# Shaping a helical minibinder against a DUF7831 protein

The target is a DUF7831 domain-containing protein from Hyphomicrobiales, possibly just one domain of it.

Target sequence: MPIRRETYITRQMLQNEPDTLFVFSDTLIGKGSDGHAQEMRGEPNAVGIPTKKLPTMDPSAFFVDGDEGFFLLAAEPPFRRLTTHLQAGGIVVWPAAGIGTGAADLQTRAPIIWARLERAREILFAWQ

The site centers on a target helix carrying Phe70, Leu73, Ala74 and Glu76. Beside it lie loops containing Leu28 and Ile29, Lys53 and Leu54, and Asp67. The binder has 63 residues and approaches with three helices.

Starting binder: MEGLSDKELWELIKKDLIKELKKKGYSDEITKYMIKLFKKQFDKDPKKFLFTYKFVKKILKKQ

Predicted complex (target, then binder):
């Protein structure tokens, strides 16, 4: 019950469920309109997990495993927010397609970062 | 860093993070954004940020 999976997440859903946290793939700089970011960025209950550095498609915009430390620093607060929310009995919506699976393609581009992200997700989902 | 104020501690961490970001090839523009992000995290919870930062420093040493 605490984690809900949705294929399509809209801004209307966030506005209708202000006490639910909705997760999306974000950039380190917190900008861009790719994927669910267009629907979710700016809403108080949107939680961005950085899966790219920049919103562009240049090679420098993507995480590689050399970025692991900076990824961990940037990702710790959103995962802590999600954990705290679940512990308080709240609901978290995780995209059915996953986080870091679209253009970011962490599994291919940054397998060590992908393993860190997936371990954090597994821990989070264990609250179900 | 026992004995340092939060402000003094942040200045040391900031200097180190800028050095590490430049070593990894981050532009000055991206570095500015990331330092702002990390400052917000530090201000919210200095002890938690420091714990995570120390772990990250170990990762950076291995690379």
């Amino acid at each position: 019950m605490p984690i809900r999976r949705e294929t399509y997440i809209t801004r209307q859903m966030l506005q209708n469920e202000p006490d639910t946290l909705f997760v999306f793939s974000d950039t380190l700089i917190g900008k861009g309109s790719d994927g669910h970011a267009q629907e979710m960025r700016g809403e108080p209950n949107a939680v961005g997990i950085p899966t790219k550095k920049l919103p562009t498609m240049d090679p420098s915009a993507f995480f590689v495993d050399g970025d692991e430390g900076f990824f961990l620093l940037a990702a710790e607060p959103p995962f802590r927010r999600l954990t705290t929310h679940l512990q308080a009995g709240g609901i978290v919506v995780w995209p059915a397609a996953g986080i870091g699976t679209g253009a970011a393609d962490l599994q291919t581009r940054a397998p060590i970062i992908w393993a860190r992200l997936e371990r954090a997700r597994e821990i989070l989902f264990a609250w179900q | 860093m026992e004995g340092l104020s939060d402000k003094e501690l942040w200045e040391l961490i900031k200097k180190d993070l800028i050095k590490e970001l430049k070593k990894k090839g981050y532009s000055d523009e991206i570095t500015k954004y990331m330092i702002k992000l990390f400052k917000k995290q530090f201000d919210k919870d200095p002890k938690k940020f420091l714990f995570t930062y120390k772990f990250v420093k170990k990762i950076l040493k291995k690379q």

All structures and binding effects here are computed, and none has been tested experimentally. Each round mutates the parent, meaning the best design so far, and is judged against it. Mutated residues always belong to the binder.

## Along the target's central helix

Round 1 combines Leu21 to Asn with Ile59 to Val, and the variant is predicted to perform far worse than the parent. In the parent, Leu21 of helix 1 rests on target Phe70, while Ile59 of helix 3 touches target Glu68. The variant has no reliable docking position. Putting a polar amide against an aromatic ring is a plausible cause, but the shorter valine could also contribute.

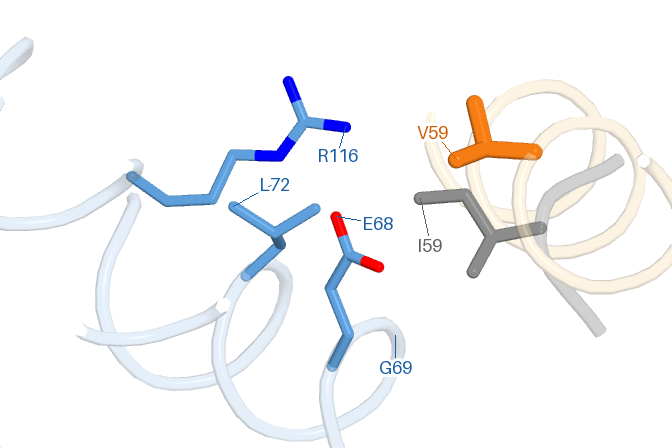
Ile59 to Val near target Glu68, Gly69, Leu72 and Arg116, with the old side chain gray, the new one orange and target residues blue. Each close-up shows one of several predicted models, with close polar atoms joined by dashes; only those that persist from model to model count as bonds in the text.

Round 2 changes Gln41 to Met in helix 2, which, per the model, probably impairs recognition. Glutamine hydrogen-bonds to the backbone of target Leu73 and lies against Pro77. Methionine touches both residues but has no amide to donate that bond, so the extra nonpolar contact seems a poor exchange.

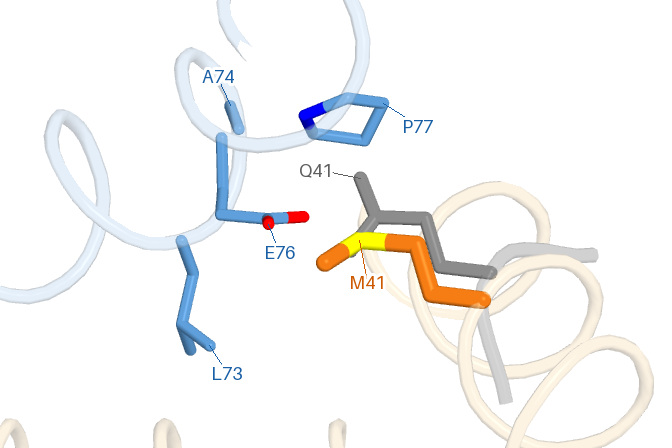
Gln41 to Met beside target Leu73, Ala74, Glu76 and Pro77.

Round 3 is Val56 to Leu in helix 3, and the prediction is strongly unfavorable. Valine sits against target Gly69 and Leu73, whereas leucine contacts Gly69 and Phe70. Binder Ile59 also reaches Gly69, but binder Glu20 and Lys24 lose Phe70. Glycine lets a partner helix come very close, and I suspect the longer side chain disturbs that fit.

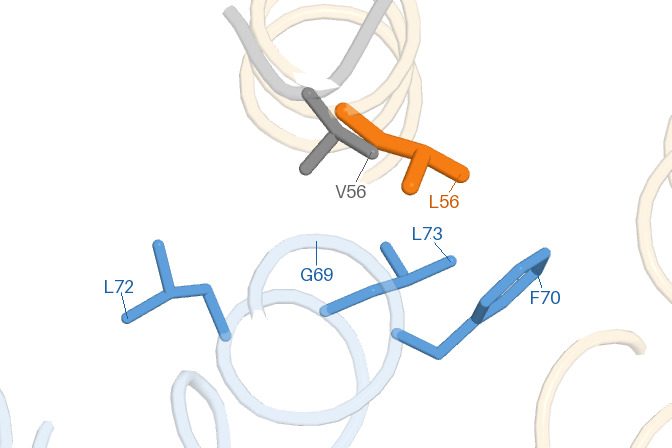
Val56 to Leu with target Gly69, Phe70, Leu72 and Leu73.

Round 4 takes Phe38 to Asp in helix 2, with a large loss of affinity as the predicted outcome. The ring normally covers target Leu73, and with aspartate the model cannot place the binder confidently. A carboxylate is costly to strip of water, and a leucine side chain offers nothing to repay that cost.

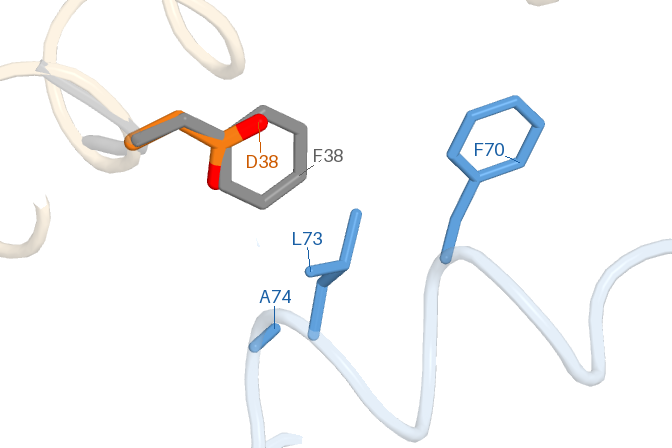
Phe38 to Asp, laid onto the parent's pose, near target Phe70, Leu73 and Ala74.

## The facing surfaces of binder helices 2 and 3

Round 5 changes Leu37 to Arg in helix 2, which I read as a large gain in predicted binding. Leucine touches only target Ala74. Arginine keeps that contact, extends to target Leu28 and hydrogen-bonds to its backbone. Its long stem can lie along nonpolar surface while its tip donates hydrogen bonds, which likely suits this junction of helix and loop. Binder Phe38, Thr52 and Tyr53 also pick up target Ala74, Glu76 and Leu73, respectively. This variant becomes the parent.

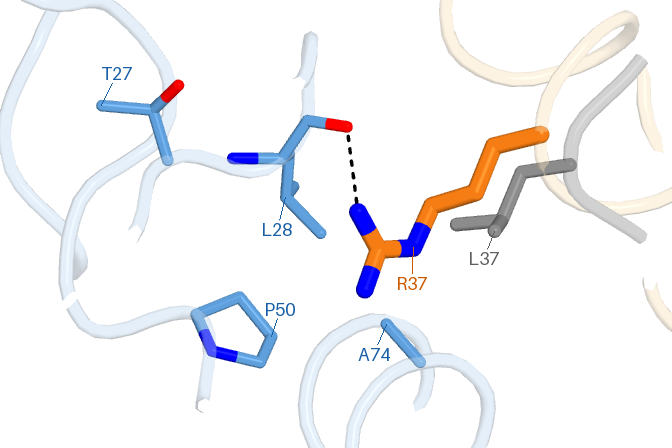
Leu37 to Arg among target Thr27, Leu28, Pro50 and Ala74.

In round 6, the Tyr53 to Glu variant is expected to perform far worse than its parent. Tyr53, in helix 3, leans on target Leu73, and the glutamate version finds no convincing pose. As in round 4, an acid replaces a ring next to this leucine, probably removing useful nonpolar cover.

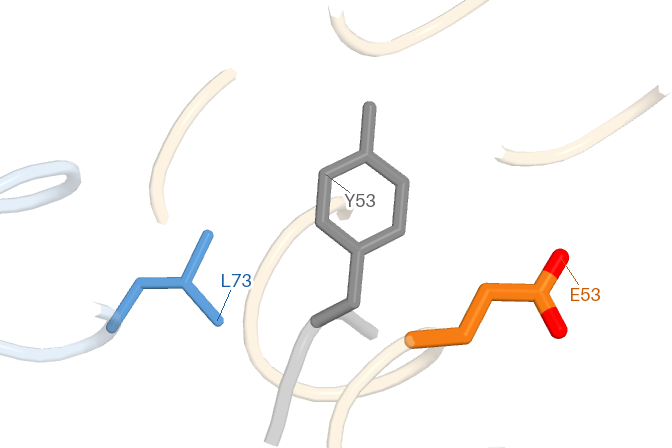
Tyr53 to Glu next to target Leu73.

Round 7 tries Phe38 to Ile, and the model suggests severely impaired recognition. Phenylalanine now spans target Leu73 and Ala74, while isoleucine leaves the docking uncertain. Since both an acid and a hydrophobe fare badly here, greasiness alone seems insufficient. The ring's size and flat shape probably matter, and a beta-branched residue may also sit less comfortably in the helix.

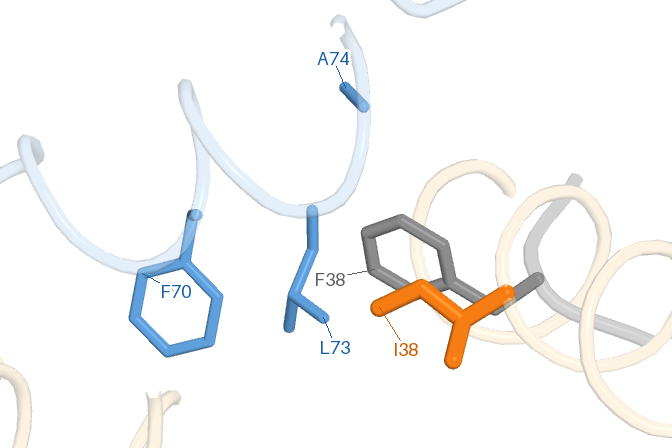
Phe38 to Ile facing target Phe70, Leu73 and Ala74.

Round 8 pairs Lys48 to Val with Phe49 to Gln in helix 3, and the computed verdict is highly unfavorable. In the parent, Lys48 lies against target Arg80 and Phe49 against target Leu73. No dependable complex emerges for the variant. Valine lacks lysine's reach and glutamine lacks the aromatic face, so either could be responsible.

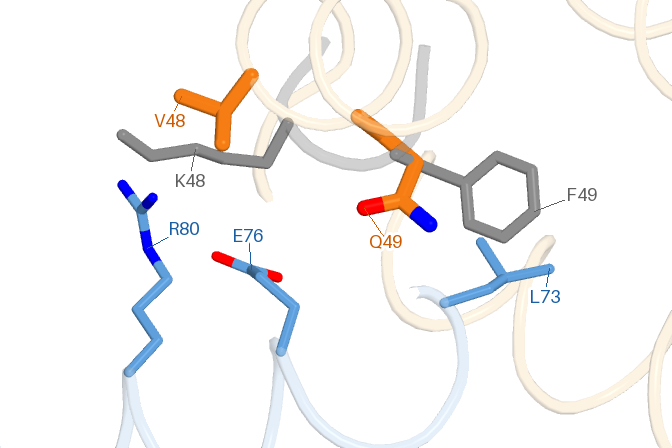
Lys48 to Val and Phe49 to Gln near target Leu73, Glu76 and Arg80.

## Beside the target's Leu28 loop

Round 9 is Met34 to Thr in helix 2, and the predicted result is a gain of affinity. Methionine bridges target Leu28 and Phe70, while threonine touches only Leu28. Meanwhile, binder Arg37 leaves target Ala74, forms a salt bridge with target Asp26 and adds a hydrogen bond to the backbone of target Thr27. The smaller residue, one helical turn away, may give arginine room to settle against the loop. Thr34 is carried forward alongside Arg37.

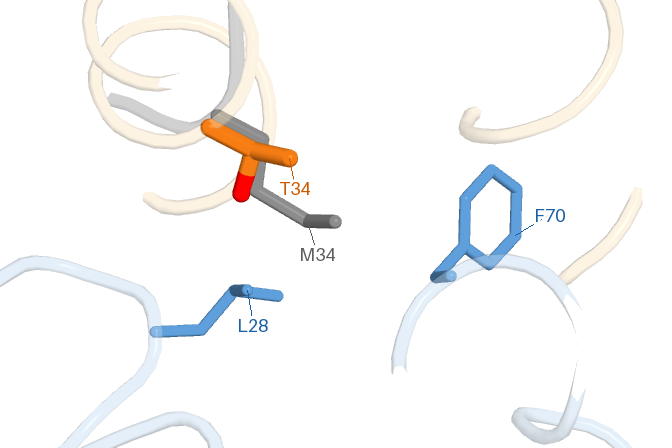
Met34 to Thr with target Leu28 and Phe70.

Round 10 swaps Arg37 to His, and the way I see it, that is a heavy loss for modeled binding. Arginine engages target Asp26 and the Thr27 and Leu28 backbone, whereas the histidine variant cannot be positioned with confidence. Histidine is shorter and mostly uncharged at neutral pH, so it probably cannot reproduce that network.

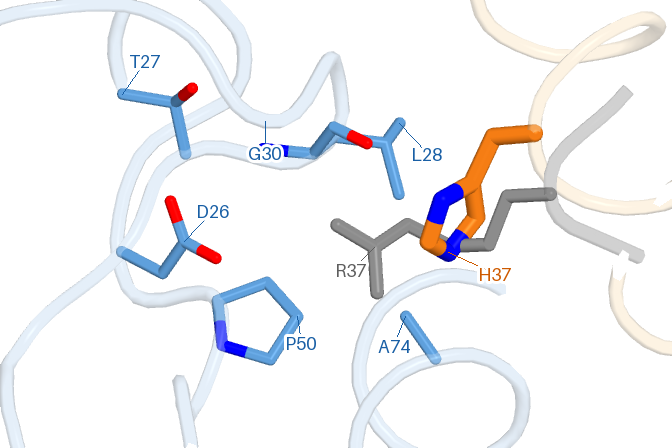
Arg37 to His near target Asp26, Thr27, Leu28, Gly30, Pro50 and Ala74.

Round 11 takes Arg37 to Ala, and this variant is predicted to fall far behind the parent. A methyl group can make neither the salt bridge nor the backbone hydrogen bonds. The binder adopts a different pose, with Ala37 touching target Glu68, which suggests that arginine helps set the orientation of the whole binder.

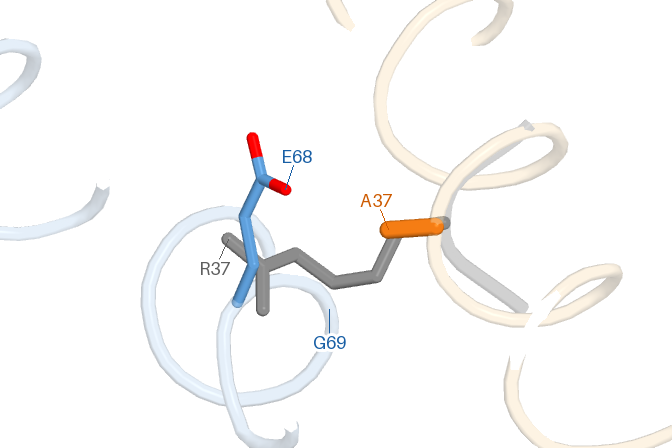
Arg37 to Ala near target Glu68 and Gly69, with the parent laid onto the new pose.

## The Phe70 patch and the interface edges

Round 12 changes Lys24 to Asp in helix 1, which likely damages recognition badly, according to the model. Lysine lies against target Phe70, and with aspartate there is no trustworthy pose. Aspartate lacks the long hydrocarbon stem for covering a ring, and its charge may be repelled by nearby target Asp67.

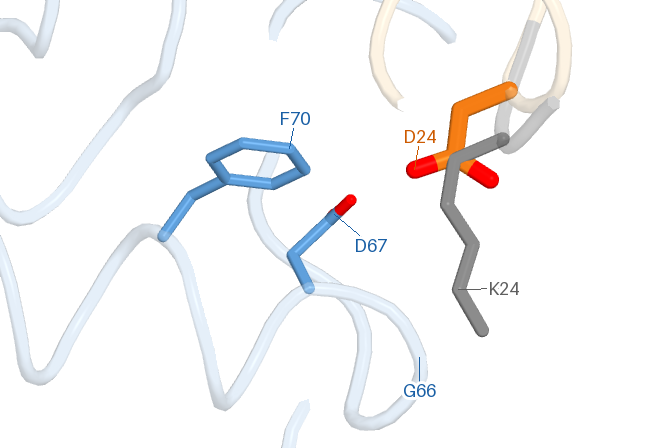
Lys24 to Asp beside target Gly66, Asp67 and Phe70.

Round 13 brings together Glu20 to His in helix 1 and Phe49 to Ala in helix 3, and the forecast is markedly unfavorable. Histidine keeps glutamate's contact with target Phe70, but alanine no longer holds target Leu73. Binder Leu17 gains both those residues, and binder Glu29 meets target Ile29. However, binder Tyr33, Thr34 and Phe38 lose target Lys31, Leu28 and Ala74, respectively. I suspect the missing ring, although Phe49 has not been changed alone.

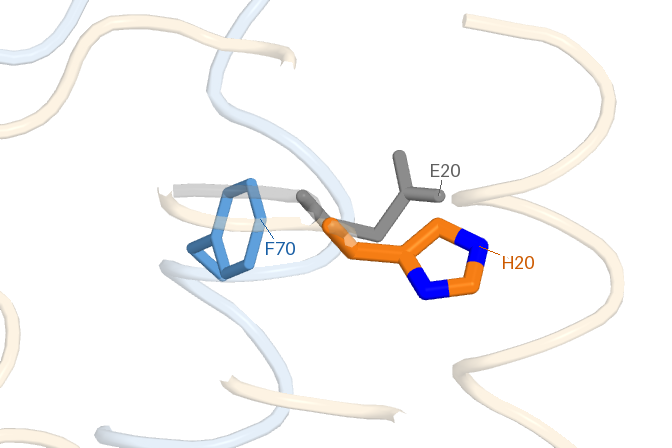
Glu20 to His against target Phe70.

Round 14 combines Ile30 to Leu in helix 2 with Lys48 to Gln in helix 3, for a predicted gain of affinity. Leucine keeps isoleucine's contact with target Leu54 and adds target Lys53. Glutamine, like lysine, lies against target Glu76 and Arg80, but it also hydrogen-bonds to Glu76 and brings no positive charge near Arg80. Binder Leu17 reaches target Leu73, and binder Arg37 gains target Pro50 and Ala74 while giving up its Asp26 salt bridge. Neither mutation can be credited separately, and both pass into the new parent.

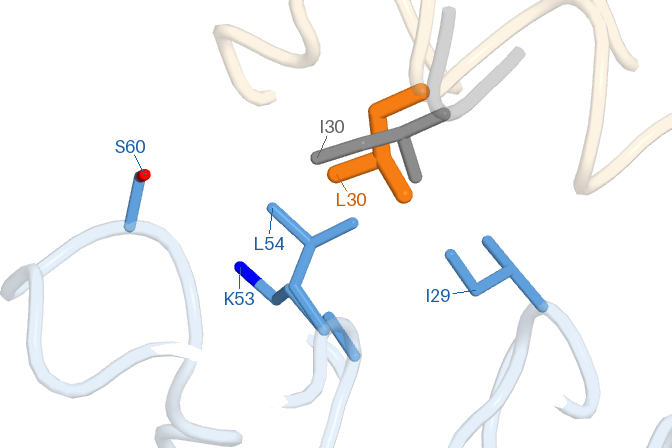
Ile30 to Leu with target Ile29, Lys53, Leu54 and Ser60.

Round 15 pairs Leu21 to Met with Lys54 to Leu, which looks like a non-event for predicted binding. Methionine covers target Phe70 as leucine does, and binder position 54, in helix 3, makes no consistent target contact either way. Binder Phe38 gains target Phe70, while binder Glu20, Arg37 and Val56 lose target Phe70, Pro50 and Leu73, respectively. A flexible hydrophobe appears acceptable at position 21, but the parent stays.

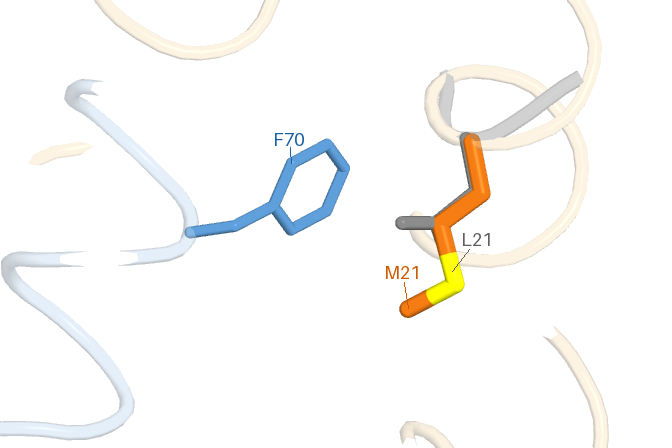
Leu21 to Met against target Phe70.

Round 16 combines Arg37 to Tyr with Phe38 to Leu, and the variant is expected to perform worse than the parent. Tyrosine preserves the packing against target Leu28, Pro50 and Ala74, but trades the Thr27 and Leu28 backbone hydrogen bonds for one to the Ala74 backbone. Leucine still touches target Leu73 and Ala74. Binder Tyr26 gains a hydrogen bond to target Lys53, while binder Gln41 loses its bond to the Leu73 backbone and binder Tyr33 leaves target Lys31. The lost backbone bonds may explain the drop, though the smaller residue at 38 could share the blame.

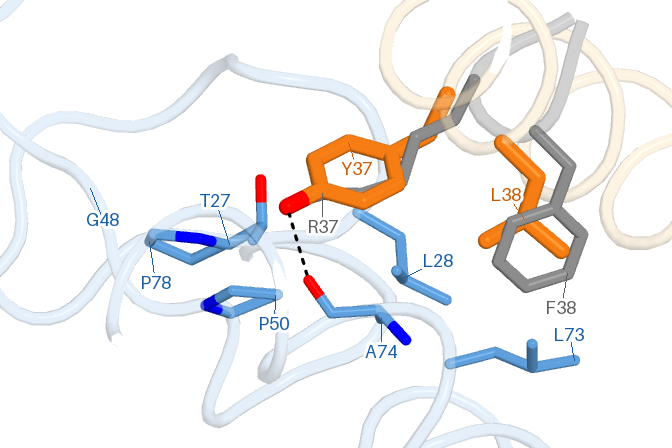
Arg37 to Tyr and Phe38 to Leu amid target Thr27, Leu28, Gly48, Pro50, Leu73, Ala74 and Pro78.

## The interface as a whole

The best design comes from round 14 and carries Ile30 to Leu, Met34 to Thr, Leu37 to Arg and Lys48 to Gln. Its interface is modeled with confidence, and it is predicted to bind far better than the starting binder.

Best design: MEGLSDKELWELIKKDLIKELKKKGYSDELTKYTIKRFKKQFDKDPKQFLFTYKFVKKILKKQ

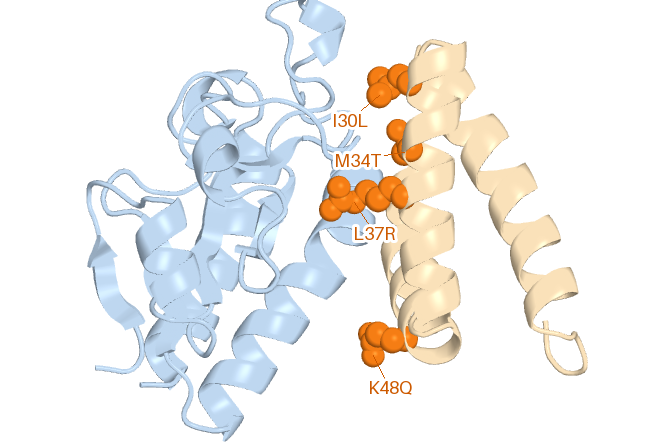
The whole complex, with the target pale blue, the binder pale orange and side chains that differ from the start as orange spheres.

The predictions favor nonpolar cover over target Phe70 and Leu73. On the binder, that means phenylalanine at 38, a compact valine at 56, leucine or methionine at 21, and lysine's long stem at 24. Tyr53 is worth keeping, even without a steady target contact in the best design, and probably so is Phe49.

Around that core, the models favor side chains that hydrogen-bond to the target's backbone: Arg37 to Thr27 and Leu28, helped by the small Thr34, and Gln41 to Leu73. The salt bridge to target Asp26 appears dispensable. At the edges, binder Leu30 against target Lys53 and Leu54, and binder Gln48 against target Glu76 and Arg80, are favored as a pair.

The predictions argue against acids at binder positions 24, 38 and 53, isoleucine at 38, leucine at 56, and replacements at 37 or 41 that give up those backbone hydrogen bonds.